The target was the membrane-bound inhibitor of C-type lysozyme from Atopomonas.

Target sequence: MLRLGLVAVLFGLAGCASQPGTPFSQPAAWQHWQCEGGEQFRWRFADASNEVVELRLDALAFTLPRQPSGSGMLYSDATLVFHAKGDEALLYWAADDELIGRACRAAQGAGQ

Starting minibinder: DELLEEYRRRRRELSLRFIRAVSEQAERHPDGEAFDEFLRALRDRFGREFERYARLIDHLLERRAAQ

Co-folded model of the target and the binder:
Amino acid sequence: MLRLGLVAVLFGLAGCASQPGTPFSQPAAWQHWQCEGGEQFRWRFADASNEVVELRLDALAFTLPRQPSGSGMLYSDATLVFHAKGDEALLYWAADDELIGRACRAAQGAGQ
Amino acid sequence: DELLEEYRRRRRELSLRFIRAVSEQAERHPDGEAFDEFLRALRDRFGREFERYARLIDHLLERRAAQ
Repeated sequence: MLRLGLVAVLFGLAGCASQPGTPFSQPAAWQHWQCEGGEQFRWRFADASNEVVELRLDALAFTLPRQPSGSGMLYSDATLVFHAKGDEALLYWAADDELIGRACRAAQGAGQ
Repeated sequence: DELLEEYRRRRRELSLRFIRAVSEQAERHPDGEAFDEFLRALRDRFGREFERYARLIDHLLERRAAQ
């Protein structure tokens, strides 16, 4: 029996290996932001579309879709609202609009 | 006006302390049923009076179920 099984295995492996996600689907780098009262969180765009923000508040993780807004960029779910304008943002509870942090800005460049 | 401002500041501080307490439990029990039971007990006790925390707990339970 010839080694035809070796060729089939190679094609199978190549098929699986050839389907990783593209770099254009990759999330952006995490940004560290700090608010006027000292509150901190991390966030990033989930991909290049900027339609979804991933946000980390302490050890808790959130996925915030973009919402219609007359001013700036608004990202929210049932729990949190992240409202960015220029280099500043507000972070607040969606249920009652109570503030978590105001005048939030990038604390340093990513990773620093 | 000062009393209202202080009340709002303390309320905000307490909500942040709540986040830290839940985060600590999440770190201690990242994949265990003990954390899910903790979240459900909190939901039953606080859900109606504290809508923000009810929504947070529901979010955390949904996220864990999707993992």

All structures and binding outcomes here are computed predictions, not measurements.

## Variant 1: L16V + I19A

L16V + I19A underperformed the starting design in silico. Both substitutions shortened hydrophobic side chains in the binder's helix 1. Neither design could be placed reliably on the target, so contacts offered no explanation, and the starting sequence remained the working design.

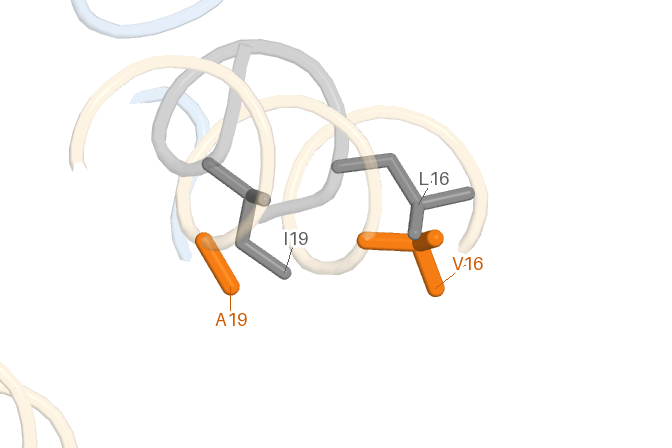
L16V + I19A with the old binder overlaid on the new pose and no target residue in range; close-ups show old side chains in gray, new ones in orange and target residues in blue. Throughout, dashed lines are the polar contacts of just the one model drawn; only those that persist from model to model count as bonds in the text.

## Variant 2: R20G + R52Y

In silico, R20G + R52Y underperformed the working design. The pair removed positive charge from helices 1 and 3, leaving a flexible glycine in one and an aromatic ring in the other. The binding mode stayed uncertain, and the variant was dropped.

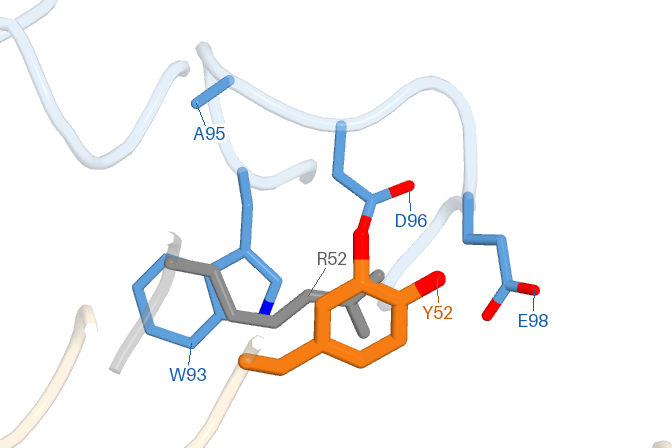
R52Y beside target W93, A95, D96 and E98.

## Variant 3: R11K + L60V

The conservative pair R11K + L60V underperformed in silico and was not kept. Lysine preserved the charge in helix 1, while valine offered a smaller hydrophobic group in helix 3. Without a dependable pose, the decline could not be traced to either.

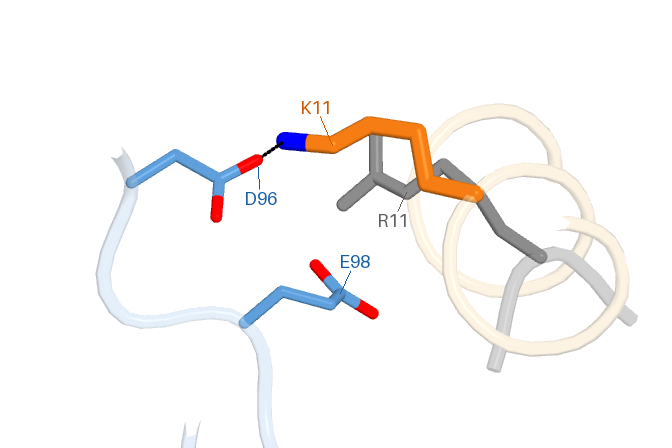
R11K with target D96 and E98.

## Variant 4: R52M + L56H

With R52M + L56H, the binder underperformed in silico. Helix 3 exchanged a charged side chain for a nonpolar one, and a leucine for a polar ring. This redistribution of polarity produced no well-defined complex, and the working design stood.

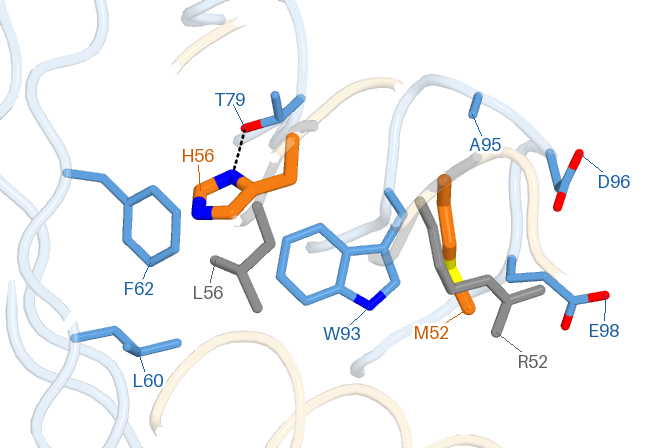
R52M + L56H among target L60, F62, T79, W93, A95, D96 and E98.

## Variant 5: R11Y + L16V + E51D

R11Y + L16V + E51D underperformed the working design in silico and was discarded. Helix 1 lost a charge, and both it and helix 3 received residues less suited to helices, valine and aspartate. Whether that mattered was unclear, since the pose remained unresolved.

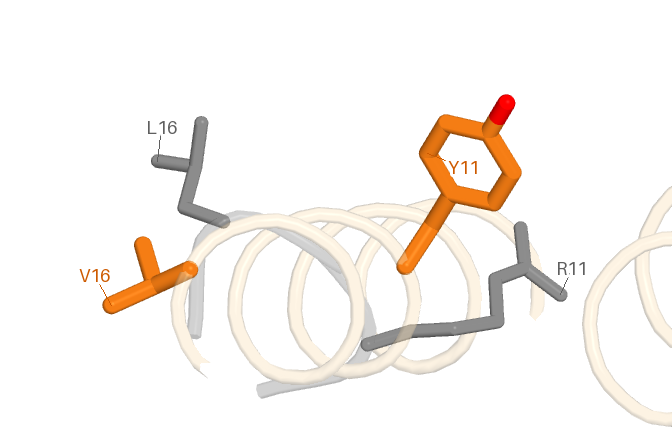
R11Y + L16V, with the old binder overlaid on the new pose and no target residue in range.

## Variant 6: L60I + R63I

The variant carrying L60I + R63I underperformed in silico. It placed β-branched isoleucines about a turn apart late in helix 3, where they might have strained the helix. No trustworthy contacts were available to support that inference, and neither substitution was retained.

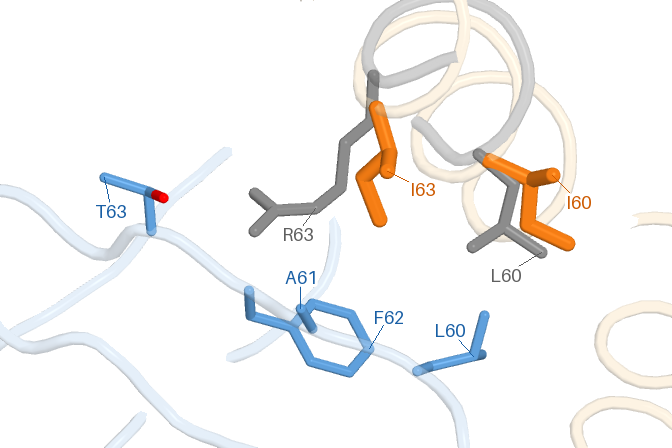
L60I + R63I near target L60, A61, F62 and T63.

## Variant 7: S23M + R52N + R55N

S23M + R52N + R55N underperformed in silico. A small hydroxyl side chain in helix 1 became long and nonpolar, while arginines in helix 3 became short, neutral amides. The binder still had no settled position on the target, so the starting sequence stayed in place.

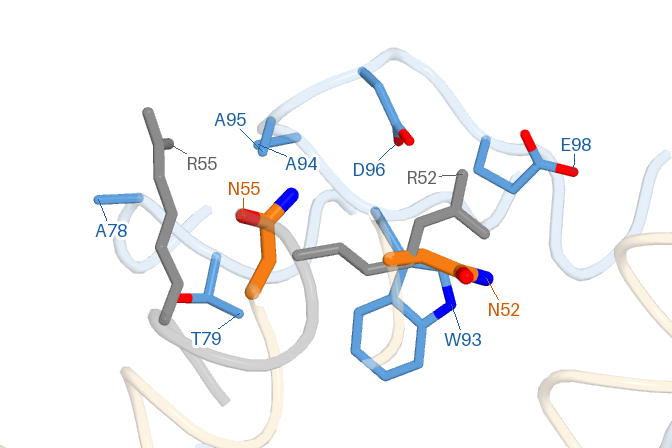
R52N + R55N with target A78, T79, W93, A94, A95, D96 and E98.

## Variant 8: L4P + I57A

L4P + I57A outperformed the working design in silico by a large margin. The binder now had a credible pose, yet neither P4, in the N-terminal loop, nor A57, in helix 3, touched the target consistently.

The benefit was therefore probably indirect. Proline restricts the backbone, and alanine favors helices while taking less room than isoleucine, so either could have altered how the binder presented its surface. Their contributions could not be separated, and both entered the working design.

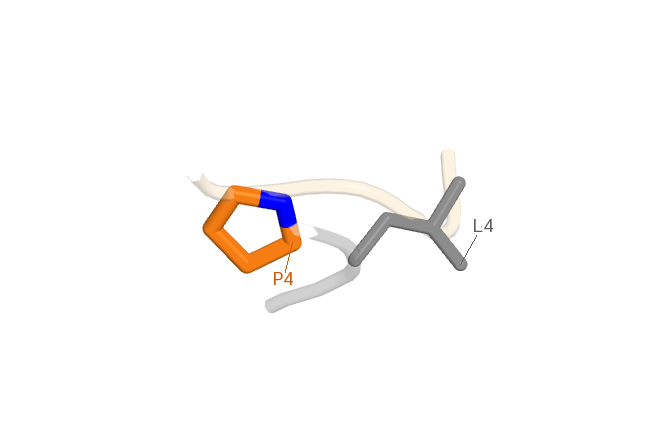
L4P, with the old binder overlaid on the new pose and no target residue in range.

## Variant 9: D1P + R48P + E62A

Adding D1P + R48P + E62A gave a variant that outperformed in silico and became the working design. The prolines lay at the N-terminus and in the loop before helix 3, and the alanine within that helix. None of these positions had a lasting target contact before or after. Stiffer loops or a steadier helix might have helped, but contacts did not explain the gain.

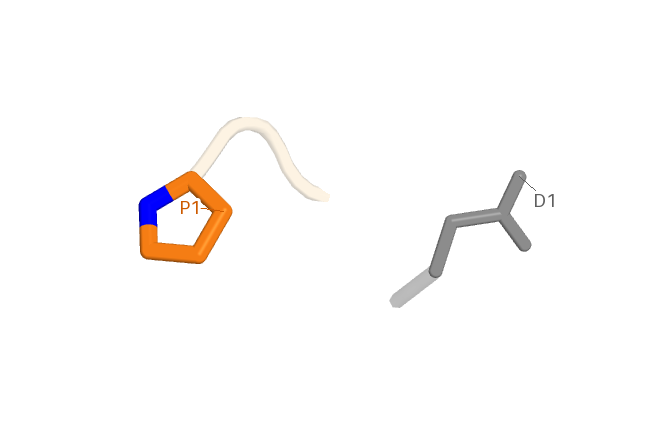
D1P, with the old binder overlaid on the new pose and no target residue in range.

## Variant 10: R11F + E24D + H59R

R11F + E24D + H59R underperformed heavily in silico and was rejected. In the working design, binder R11 in helix 1 formed a salt bridge with target E98. Binder H59 in helix 3 rested against target F62 and hydrogen-bonded to the backbone of A61, while binder E24 made no regular contact.

The variant had no reliable pose. Phenylalanine could not replace the ion pair, and arginine may have been too long for histidine's place, though neither effect was isolated.

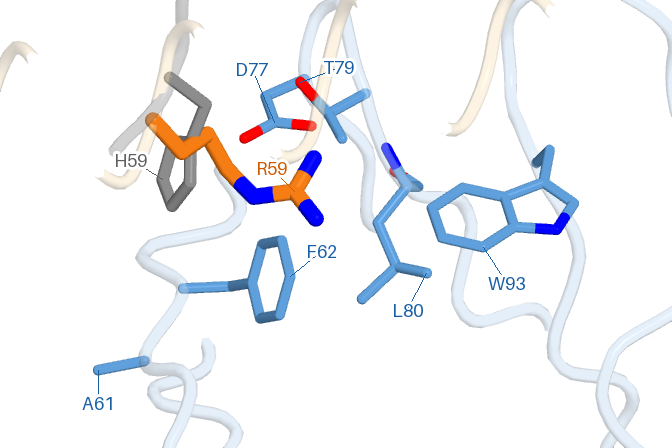
H59R overlaid on the earlier pose, with target A61, F62, D77, T79, L80 and W93.

## Variant 11: S15Q + R20G + E27F

In silico, S15Q + R20G + E27F underperformed by a wide margin. All lay in helix 1. Binder S15 had sat against target W93 and hydrogen-bonded to it, and R20 had formed a salt bridge with target D58. Binder E27 had touched target A59, close to the like-charged D58.

Any relief from removing that repulsion was not enough, and the pose became uncertain. Glutamine may have crowded the tryptophan, while glycine gave up both charge and helix stability. The variant was set aside.

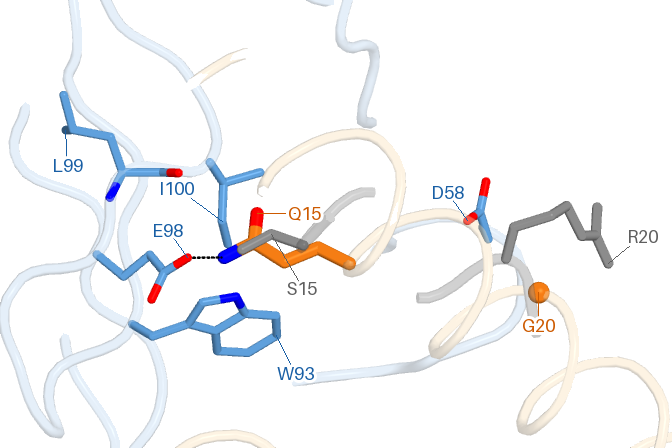
S15Q + R20G with target D58, W93, E98, L99 and I100.

## Variant 12: E51P + R63Q

E51P + R63Q roughly matched the working design in silico and was not adopted. In helix 3, P51 only grazed target A95, which E51 had lain against. Binder R63 had contacted target A61 and hydrogen-bonded to T63, but near the positive R56. Q63 avoided that repulsion and bonded to the A61 backbone instead.

Nearby, binder R52, R55 and H59 gained packing against target D96, A78 and T79, respectively. Binder Y53 lost touch with target W93, and target T79 lost its packing with binder L56 and its hydrogen bond to the R55 backbone. These gains and losses apparently balanced.

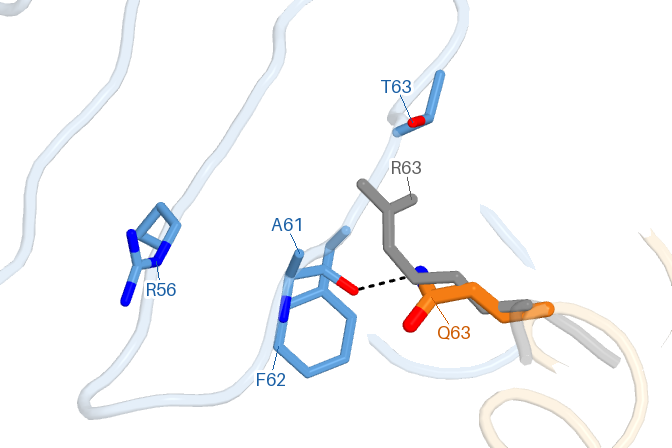
R63Q beside target R56, A61, F62 and T63.

## Variant 13: L16W + S23Y + H59M

The L16W + S23Y + H59M variant underperformed sharply in silico and was dropped. Binder L16 had leaned on target E39, and S23 had nestled against the target's D58–A59 turn, hydrogen-bonding to the A59 backbone. Large rings at these helix 1 positions may have prevented such a close approach. In helix 3, methionine could not reproduce histidine's hydrogen bond to the target's A61 backbone. No dependable pose remained to distinguish these explanations.

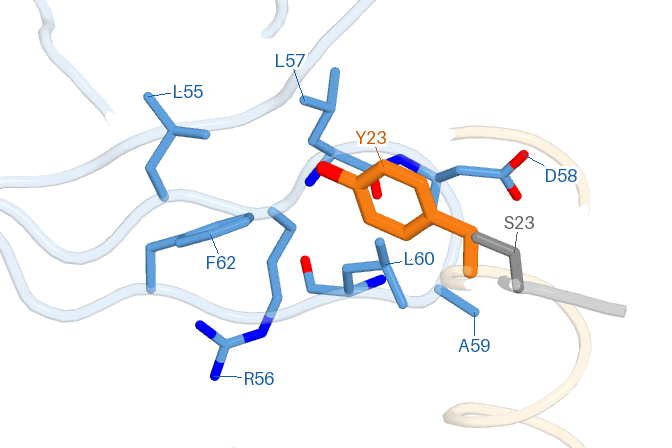
S23Y overlaid on the earlier pose, with target L55, R56, L57, D58, A59, L60 and F62.

## Variant 14: L56Y + L60F

L56Y + L60F underperformed markedly in silico. Binder L56 had fitted among target L60, F62, T79 and W93, while the binder's own L60, a turn further along helix 3, met target L60. With aromatic replacements, the complex was no longer well defined. This largely hydrophobic patch may have had too little room for rigid rings, and the leucines were retained.

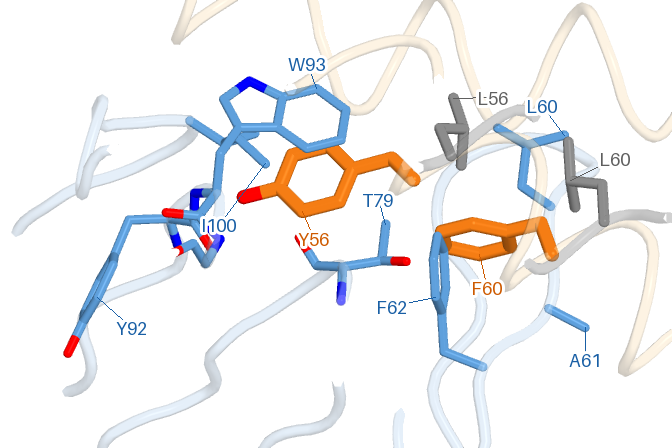
L56Y + L60F overlaid on the earlier pose, with target L60, A61, F62, T79, Y92, W93, A94 and I100.

## Variant 15: R11H + V22I + R55Q

With R11H + V22I + R55Q, the binder underperformed substantially in silico, so the working design stood. Binder I22 in helix 1 kept valine's contact with target L60, but H11 merely brushed target E98, without the salt bridge.

In helix 3, binder R55 had hydrogen-bonded to the target's A78 backbone, bonded through its own backbone to T79, and lain against A95. Q55 scarcely reached any of them. Binder R63 no longer sat near the like-charged target R56, but the lost arginine interactions plausibly mattered more.

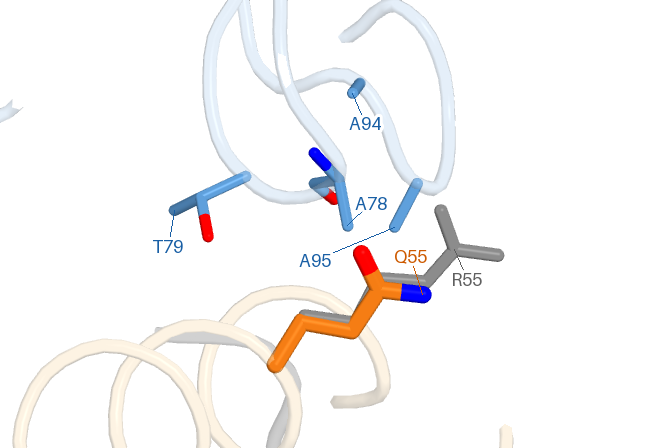
R55Q with target A78, T79, A94 and A95.

## Variant 16: R11I + S23G

R11I + S23G underperformed the working design severely in silico and was not kept. Binder I11 lost steady contact with the target, including E98. G23 lacked serine's hydrogen bond to the target's A59 backbone and only skimmed A59 and L60.

Although binder R52 gained packing on target D96, S15 let go of target W93 and I19 of target L57. Helix 1 appeared to have loosened along its length, suggesting that one or both of the original residues helped seat it.

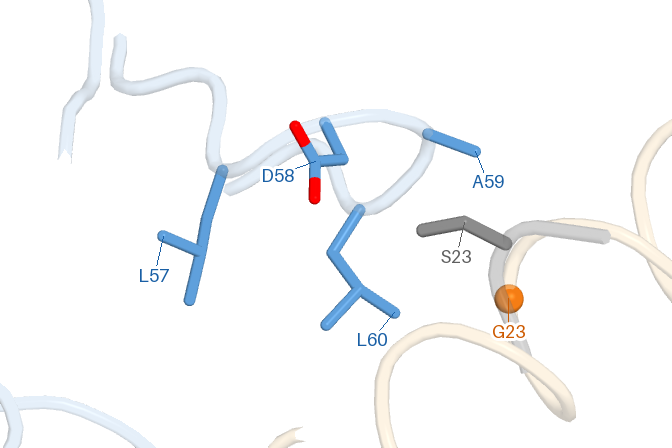
S23G beside target L57, D58, A59 and L60.

## What the predictions favor

The best design was variant 9, carrying D1P + L4P + R48P + I57A + E62A. It far outperformed the start in silico, with a confidently modelled interface.

Final sequence: PELPEEYRRRRRELSLRFIRAVSEQAERHPDGEAFDEFLRALRDRFGPEFERYARLADHLLARRAAQ

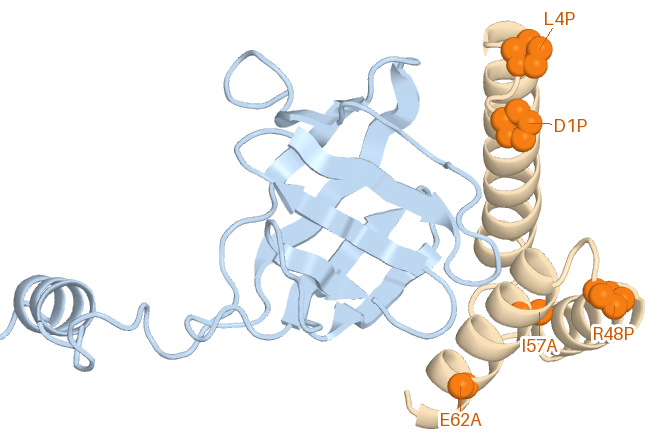
The final complex, with the target pale blue, the binder pale orange and side chains that differ from the start as orange spheres.

The predictions favored aliphatic side chains against the target's hydrophobic strands: binder I19 against L57, W93 and I100, binder L56 against L60, F62, T79 and W93, and binder V22 and L60 against target L60. Binder Y53 also covered W93. Around this core, arginines paired with acids: binder R11 with target E98, R12 with E39, R20 with D58 and R52 with D96. Hydrogen bonds came from small serines at binder positions 15 and 23, and from R55 and H59, which reached the target's backbone.

The modelled results argued against aromatic bulk at binder positions 16, 23, 56 and 60, glycine at 20 or 23, and giving up arginine at 11 or 55. These substitutions always came in combinations, so each individual preference remained an inference. Every retained substitution was a proline in a loop or an alanine in helix 3, without steady target contact, suggesting that the predictions favored preserving the binding face and adjusting the scaffold behind it.